Q: What is the target, and where does the binder sit?

A: It is shikimate kinase from Bacteroidota, an enzyme of aromatic amino acid biosynthesis. The site is a mostly helical surface.

Q: The target sequence is: MYYFCNMKIFIIGYMASGKSKFGRRLASALGKPFIDLDQVIFDRTQRTSGDWIREFGEDKFRQTELLCLLHCLEQDDFVMATGGGTPCFFDNMDRLNKEGVTIWLNTPFGRILHRLRNRKGDRPLVAMFDGNIDRDALEQHYSGRLPFYSKAKIEVIDVDMPAVIAEISKF

The starting design, a helical minibinder, is: MTEEELLEWMKDIEKLAEKVSGSLKLLKIIANQIKLVEEMAKNLDVSEEFKESLKKLAEKVAKKLEKLKEQ

Structure prediction before any mutation:
């Protein structure tokens, strides 16, 4: 059983990849606090990411997201699930890699699409797609984010928690 | 969104402004967030105490920005 003192772990990946569920499981297994960055932003702004983007635009959301991220980074020991776009803006991906261990939850696109089509009322990128799930537009958006996710220190496709913990121990 | 919630947001902005005072890029982002708070406050009919606190924060951040731009 591993415990990594004063370690920041960041779960990144596309929307509907399961980052929060995976991150909570990992946090529990390591005995670390769990942080959901989208929840931190909601607690601060009283708006979901989608509602914020629709009301104020993405630029202002990404600035608010960065400041919330910087606030969370004052803590030195946690597992964080980031938003799907968090690594893709400013120098955030480089900052996450400098601050700790990044884990890309690389859920296959087909599974992501299936989850999004079966969800009711929960659409993290609602403003961008205006409530419509166009496969081609979504796949293009997903593909544009892959270069950021691929910079993660660890890639997880099929969750095997002991294997994930073993990979974390190398850092 | 309430005035009290905006006040907590201002406190977080102020703390970050002190910690990132050496970064022109981050201070510009903080200044933009202060403007966003100002816009939201107009919709909430906030107190004069809140308006004065917000003005002081904006002036503090503007001074930090001016110092860094001169370097």
């Amino acid at each position: 059983m591993y415990y990594f003192c004063n370690m920041k772990i960041f779960i990144i990946g596309y929307m509907a990849s399961g980052k929060s569920k995976f991150g909570r499981r990992l946090a529990s297994a390591l005995g670390k606090p769990f942080i959901d960055l989208d929840q931190v932003i909601f607690d601060r702004t009283q708006r979901t990411s989608g509602d914020w983007i629709r009301e104020f635009g993405e630029d202002k959301f990404r600035q608010t997201e960065l400041l919330c991220l910087l606030h969370c980074l004052e803590q030195d020991d946690f597992v964080m699930a980031t938003g799907g776009g968090t690594p893709c803006f400013f120098d955030n991906m480089d900052r996450l890699n400098k601050e700790g261990v990044t884990i890309w939850l690389n859920t296959p696109f087909g599974r992501i699409l299936h989850r999004l089509r079966n969800r009711k009322g929960d659409r993290p990128l609602v403003a961008m797609f205006d409530g419509n799930i166009d496969r081609d537009a979504l796949e293009q958006h997903y593909s544009g984010r892959l270069p950021f996710y691929s910079k993660a220190k660890i890639e997880v496709i099929d969750v095997d928690m002991p294997a994930v913990i073993a990979e974390i121990s190398k850092f | 969104m309430t005035e009290e919630e905006l006040l907590e947001w201002m406190k977080d902005i102020e703390k970050l402004a002190e910690k990132v005072s050496g970064s022109l890029k981050l201070l510009k982002i903080i200044a933009n967030q202060i403007k966003l708070v100002e816009e939201m406050a107009k919709n909430l009919d906030v107190s004069e105490e809140f308006k004065e606190s917000l003005k002081k924060l904006a002036e503090k951040v503007a001074k930090k920005l001016e110092k860094l731009k001169e370097q």

Which residues meet?

A: Binder helices 1 and 2 cover the target's L67 and L70, aromatic W52, F56 and F90, and polar R44, Q63 and E74. All structures and outcomes here are computed, not measured.

Q: Does binding get worse or better with the binder changes E8→W, L26→S and I29→W?

A: Far worse, the predictions say. L26 packs on target L70, I29 on target Q63, L67 and F90, and E8 grazes target R44. The candidate has no reliable pose, so no single change can be blamed.

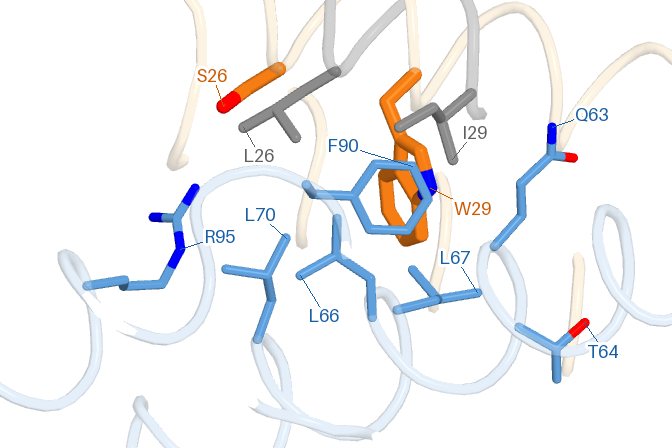
I29→W and L26→S near target L67, L70 and F90, with old side chains gray, new ones orange and target residues blue. The close-ups each come from a single predicted structure, whose polar contacts are dashed; a bond that most other predictions lack is treated as absent in the text.

Q: Does E5→K strengthen binding?

A: Yes, greatly, as modelled. Either residue in helix 1 touches target Q46. Elsewhere, binder N32 gains a hydrogen bond to target Q63 and binder M40 meets target W52, while binder Q33 leaves Q63. These shifts do not clearly explain so large a gain. This candidate becomes the parent sequence.

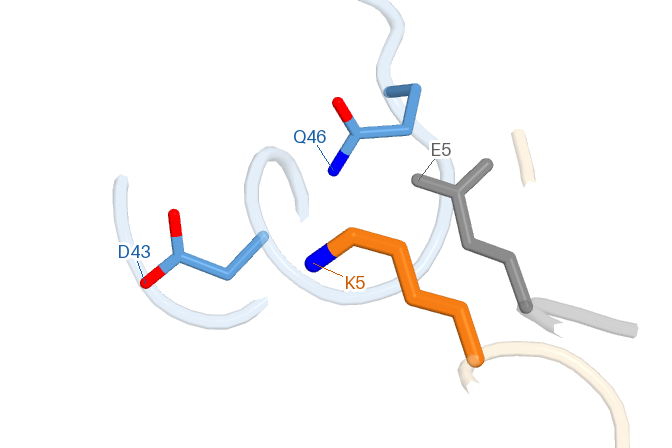
E5→K beside target D43 and Q46.

Q: How would binding shift with L26→Q and I29→L?

A: It would likely weaken sharply, and no dependable pose emerges. Glutamine puts a polar group where binder L26 meets target L70, and leucine reshapes the side chain facing target L67 and F90. Either could be responsible.

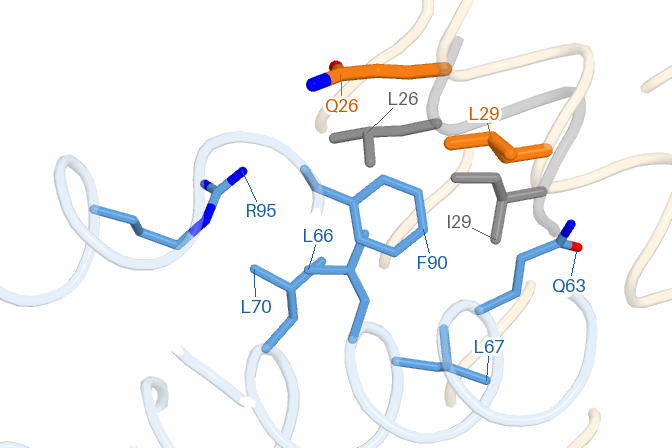
I29→L and L26→Q near target L67, L70 and F90.

Q: Is I29→R an improvement?

A: No, a large predicted regression, with the pose uncertain. A long, charged side chain probably fits poorly where isoleucine packs against the target's nonpolar L67 and F90.

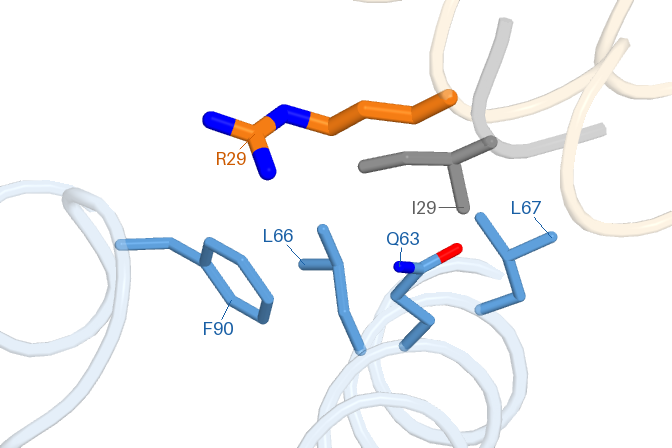
I29→R near target Q63, L67 and F90.

Q: Is binding worse or better with D12→I, Q33→V and K63→R?

A: Better, most likely. In helix 1, I12 gives up a salt bridge with target R44 but still packs on it and on target H71. In helix 2, V33 loses a hydrogen bond to target T64 and rests on target Q63 and L67. Binder position 63 makes no lasting contact either way, while binder W9 gains target L67 and C68. Nonpolar packing may outweigh the lost polar bonds, though no change is isolated. All three enter the parent sequence.

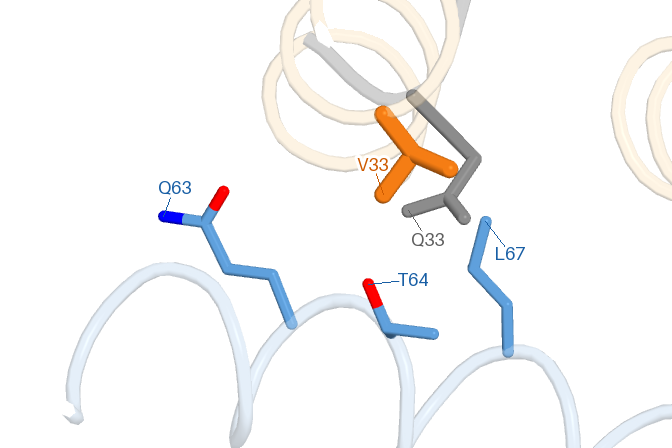
Q33→V beside target Q63, T64 and L67.

Q: Does W9→D strengthen binding?

A: No, predicted binding gets much weaker. Tryptophan in helix 1 spans target R44, L67 and C68, whereas aspartate only forms a salt bridge with R44. Binder I12, L36 and M40 each lose a contact too. A charge pair apparently cannot replace the broad ring.

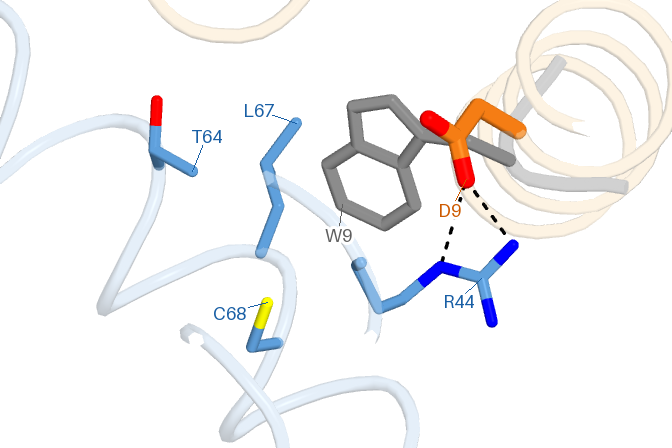
W9→D near target R44, L67 and C68.

Q: How would binding shift with I12→T, K19→Y and N32→Q?

A: It would probably fall steeply. T12 keeps target H71 but loses R44. Y19 loses lysine's faint contact with target E74, and Q32 touches target Q63 without the hydrogen bond. Binder I29 also slips off target L67. These losses cannot be weighed separately.

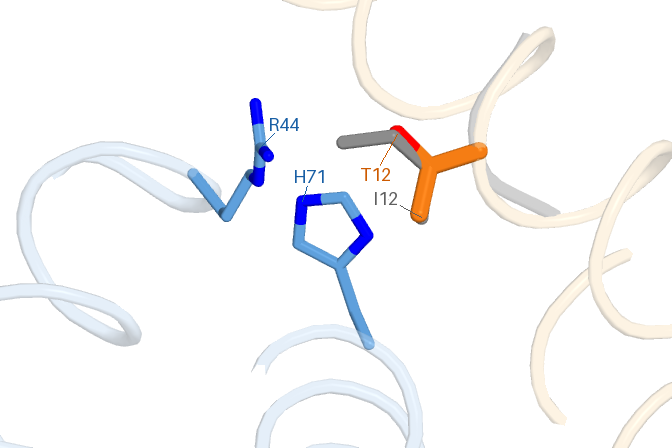
I12→T beside target R44 and H71.

Q: Does L68→A improve binding?

A: No, it is predicted to be neither better nor worse. Neither residue at this helix 3 position has a lasting contact with the target. The parent sequence keeps leucine.

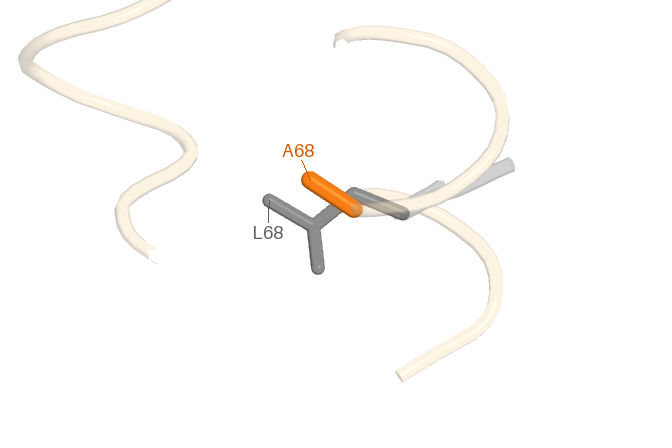
L68→A, with no target residue close enough to draw.

Q: Is binding worse or better with E14→D, L36→I and K42→V?

A: Most likely neither. Binder positions 14 and 42 stay off the interface, and I36 in helix 2 packs on target W52, F56 and K60 as leucine does. Binder E39 gains a salt bridge with K60, to no evident benefit. None is kept.

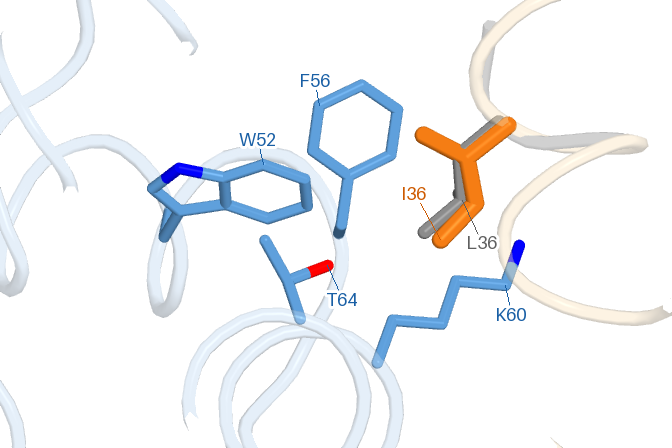
L36→I near target W52, F56 and K60.

Q: Does L16→T strengthen binding?

A: No, modelled binding gets weaker. Leucine in helix 1 reaches target L67, L70 and H71, but the shorter, more polar threonine reaches only L70. Binder I29 loses L67 as well. New contacts, binder W9 on target T64 and binder I13 on L67, seem not to compensate.

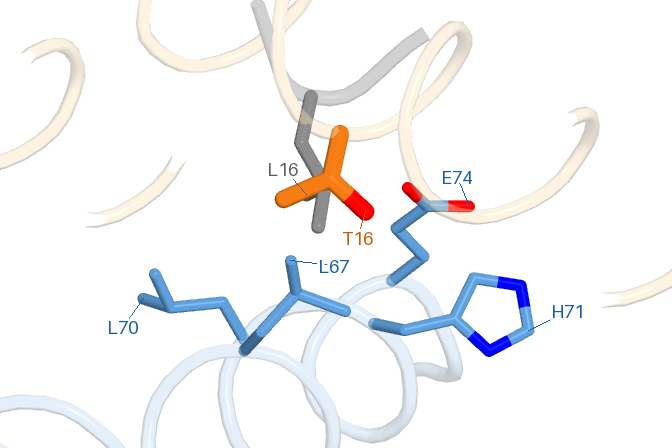
L16→T near target L67, L70 and H71.

Q: How would binding shift with V20→Y and L36→I?

A: It would probably strengthen. V20 in helix 1 has no stable contact, whereas the longer tyrosine reaches target L70. I36 keeps target W52, F56 and K60. Extra cover for L70 is a plausible reason, but tyrosine is not tried alone. Both join the parent sequence.

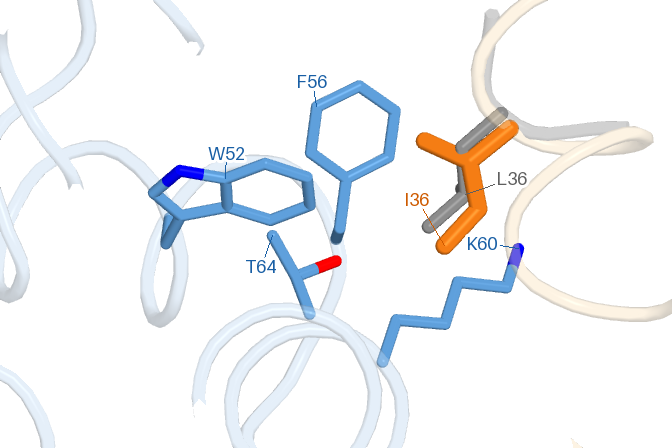
L36→I beside target W52, F56 and K60.

Q: Is I36→A an improvement?

A: No, predicted binding is about level. Even alanine touches target W52, F56 and K60, so bulk seems unnecessary here. Binder W9 trades target L67 for T45 and T64, and binder K15 leaves target E74. Isoleucine stays.

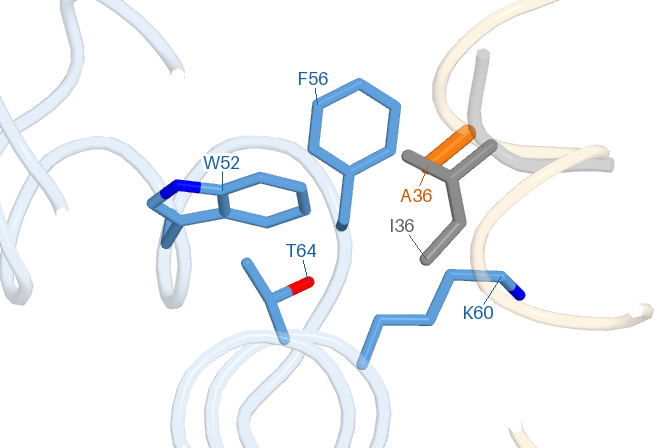
I36→A near target W52, F56 and K60.

Q: Does binding get worse or better with L16→K, K19→E and V33→P?

A: Much worse, most likely, with no trustworthy pose. Lysine brings charge to target L67 and L70, glutamate may repel target E74, and proline may distort helix 2 where valine meets target Q63 and L67. Any of them could contribute.

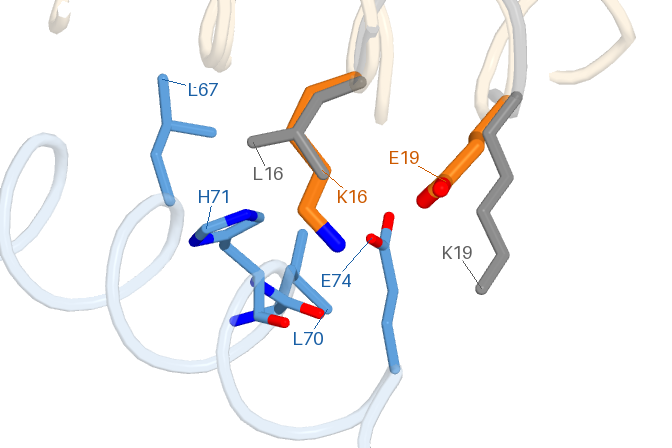
L16→K and K19→E near target L67, L70, H71 and E74, with the candidate laid onto the parent sequence's pose.

Q: Does N32→S strengthen binding?

A: No, computed binding stays about the same. Serine in helix 2 keeps asparagine's hydrogen bond to target Q63, which may be all this position needs. The parent sequence retains asparagine.

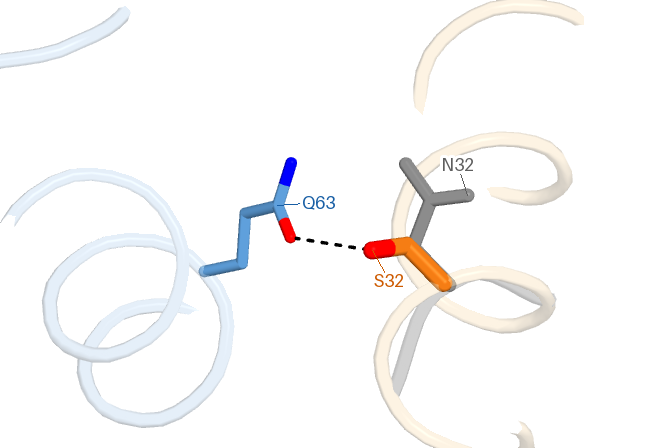
N32→S beside target Q63.

Q: How would binding shift with I13→V?

A: It would probably not shift. Isoleucine in helix 1 only brushes target L67. Valine packs on it, with no apparent advantage, and is not adopted.

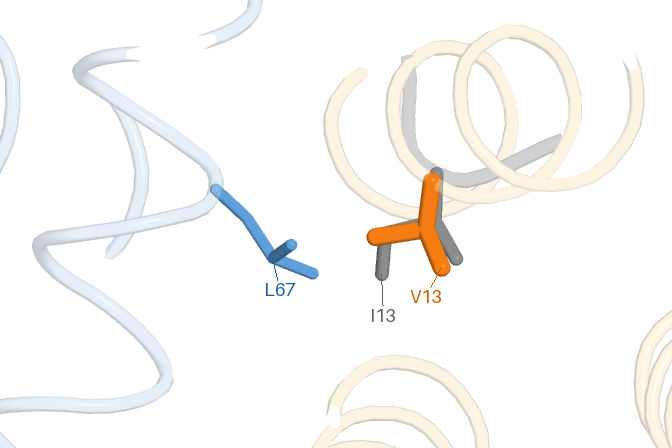
I13→V beside target L67.

Q: Which design comes out best?

A: The one carrying E5→K, D12→I, V20→Y, Q33→V, L36→I and K63→R. It is predicted to bind far better than the start, with a confidently modelled interface.

Its sequence is: MTEEKLLEWMKIIEKLAEKYSGSLKLLKIIANVIKIVEEMAKNLDVSEEFKESLKKLAEKVARKLEKLKEQ

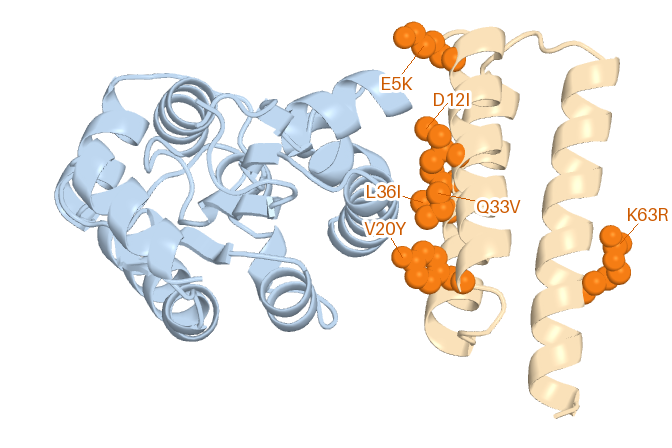
The final complex, with the target pale blue, the binder pale orange and side chains that differ from the start as orange spheres.

Q: What does this target want from a binder?

A: The predictions favor nonpolar cover for target L67 and L70, supplied by binder W9, L16, Y20, L26, I30 and V33, with I29 against target F90 and I12 against target R44 and H71. Single changes support a broad ring at binder position 9, leucine over threonine at 16, and isoleucine over arginine at 29. Support for I12, Y20, L26 and V33 comes only from combined changes.

They also favor lysine over glutamate at binder position 5, for unclear reasons. At 32, asparagine and serine both hydrogen-bond to target Q63. At 36, facing target W52 and F56, leucine, isoleucine and alanine all appear acceptable.

The predictions disfavor shrinking the nonpolar side chains at binder positions 9 and 16 into polar ones, or placing charge at 9 or 29, even when it brings a salt bridge.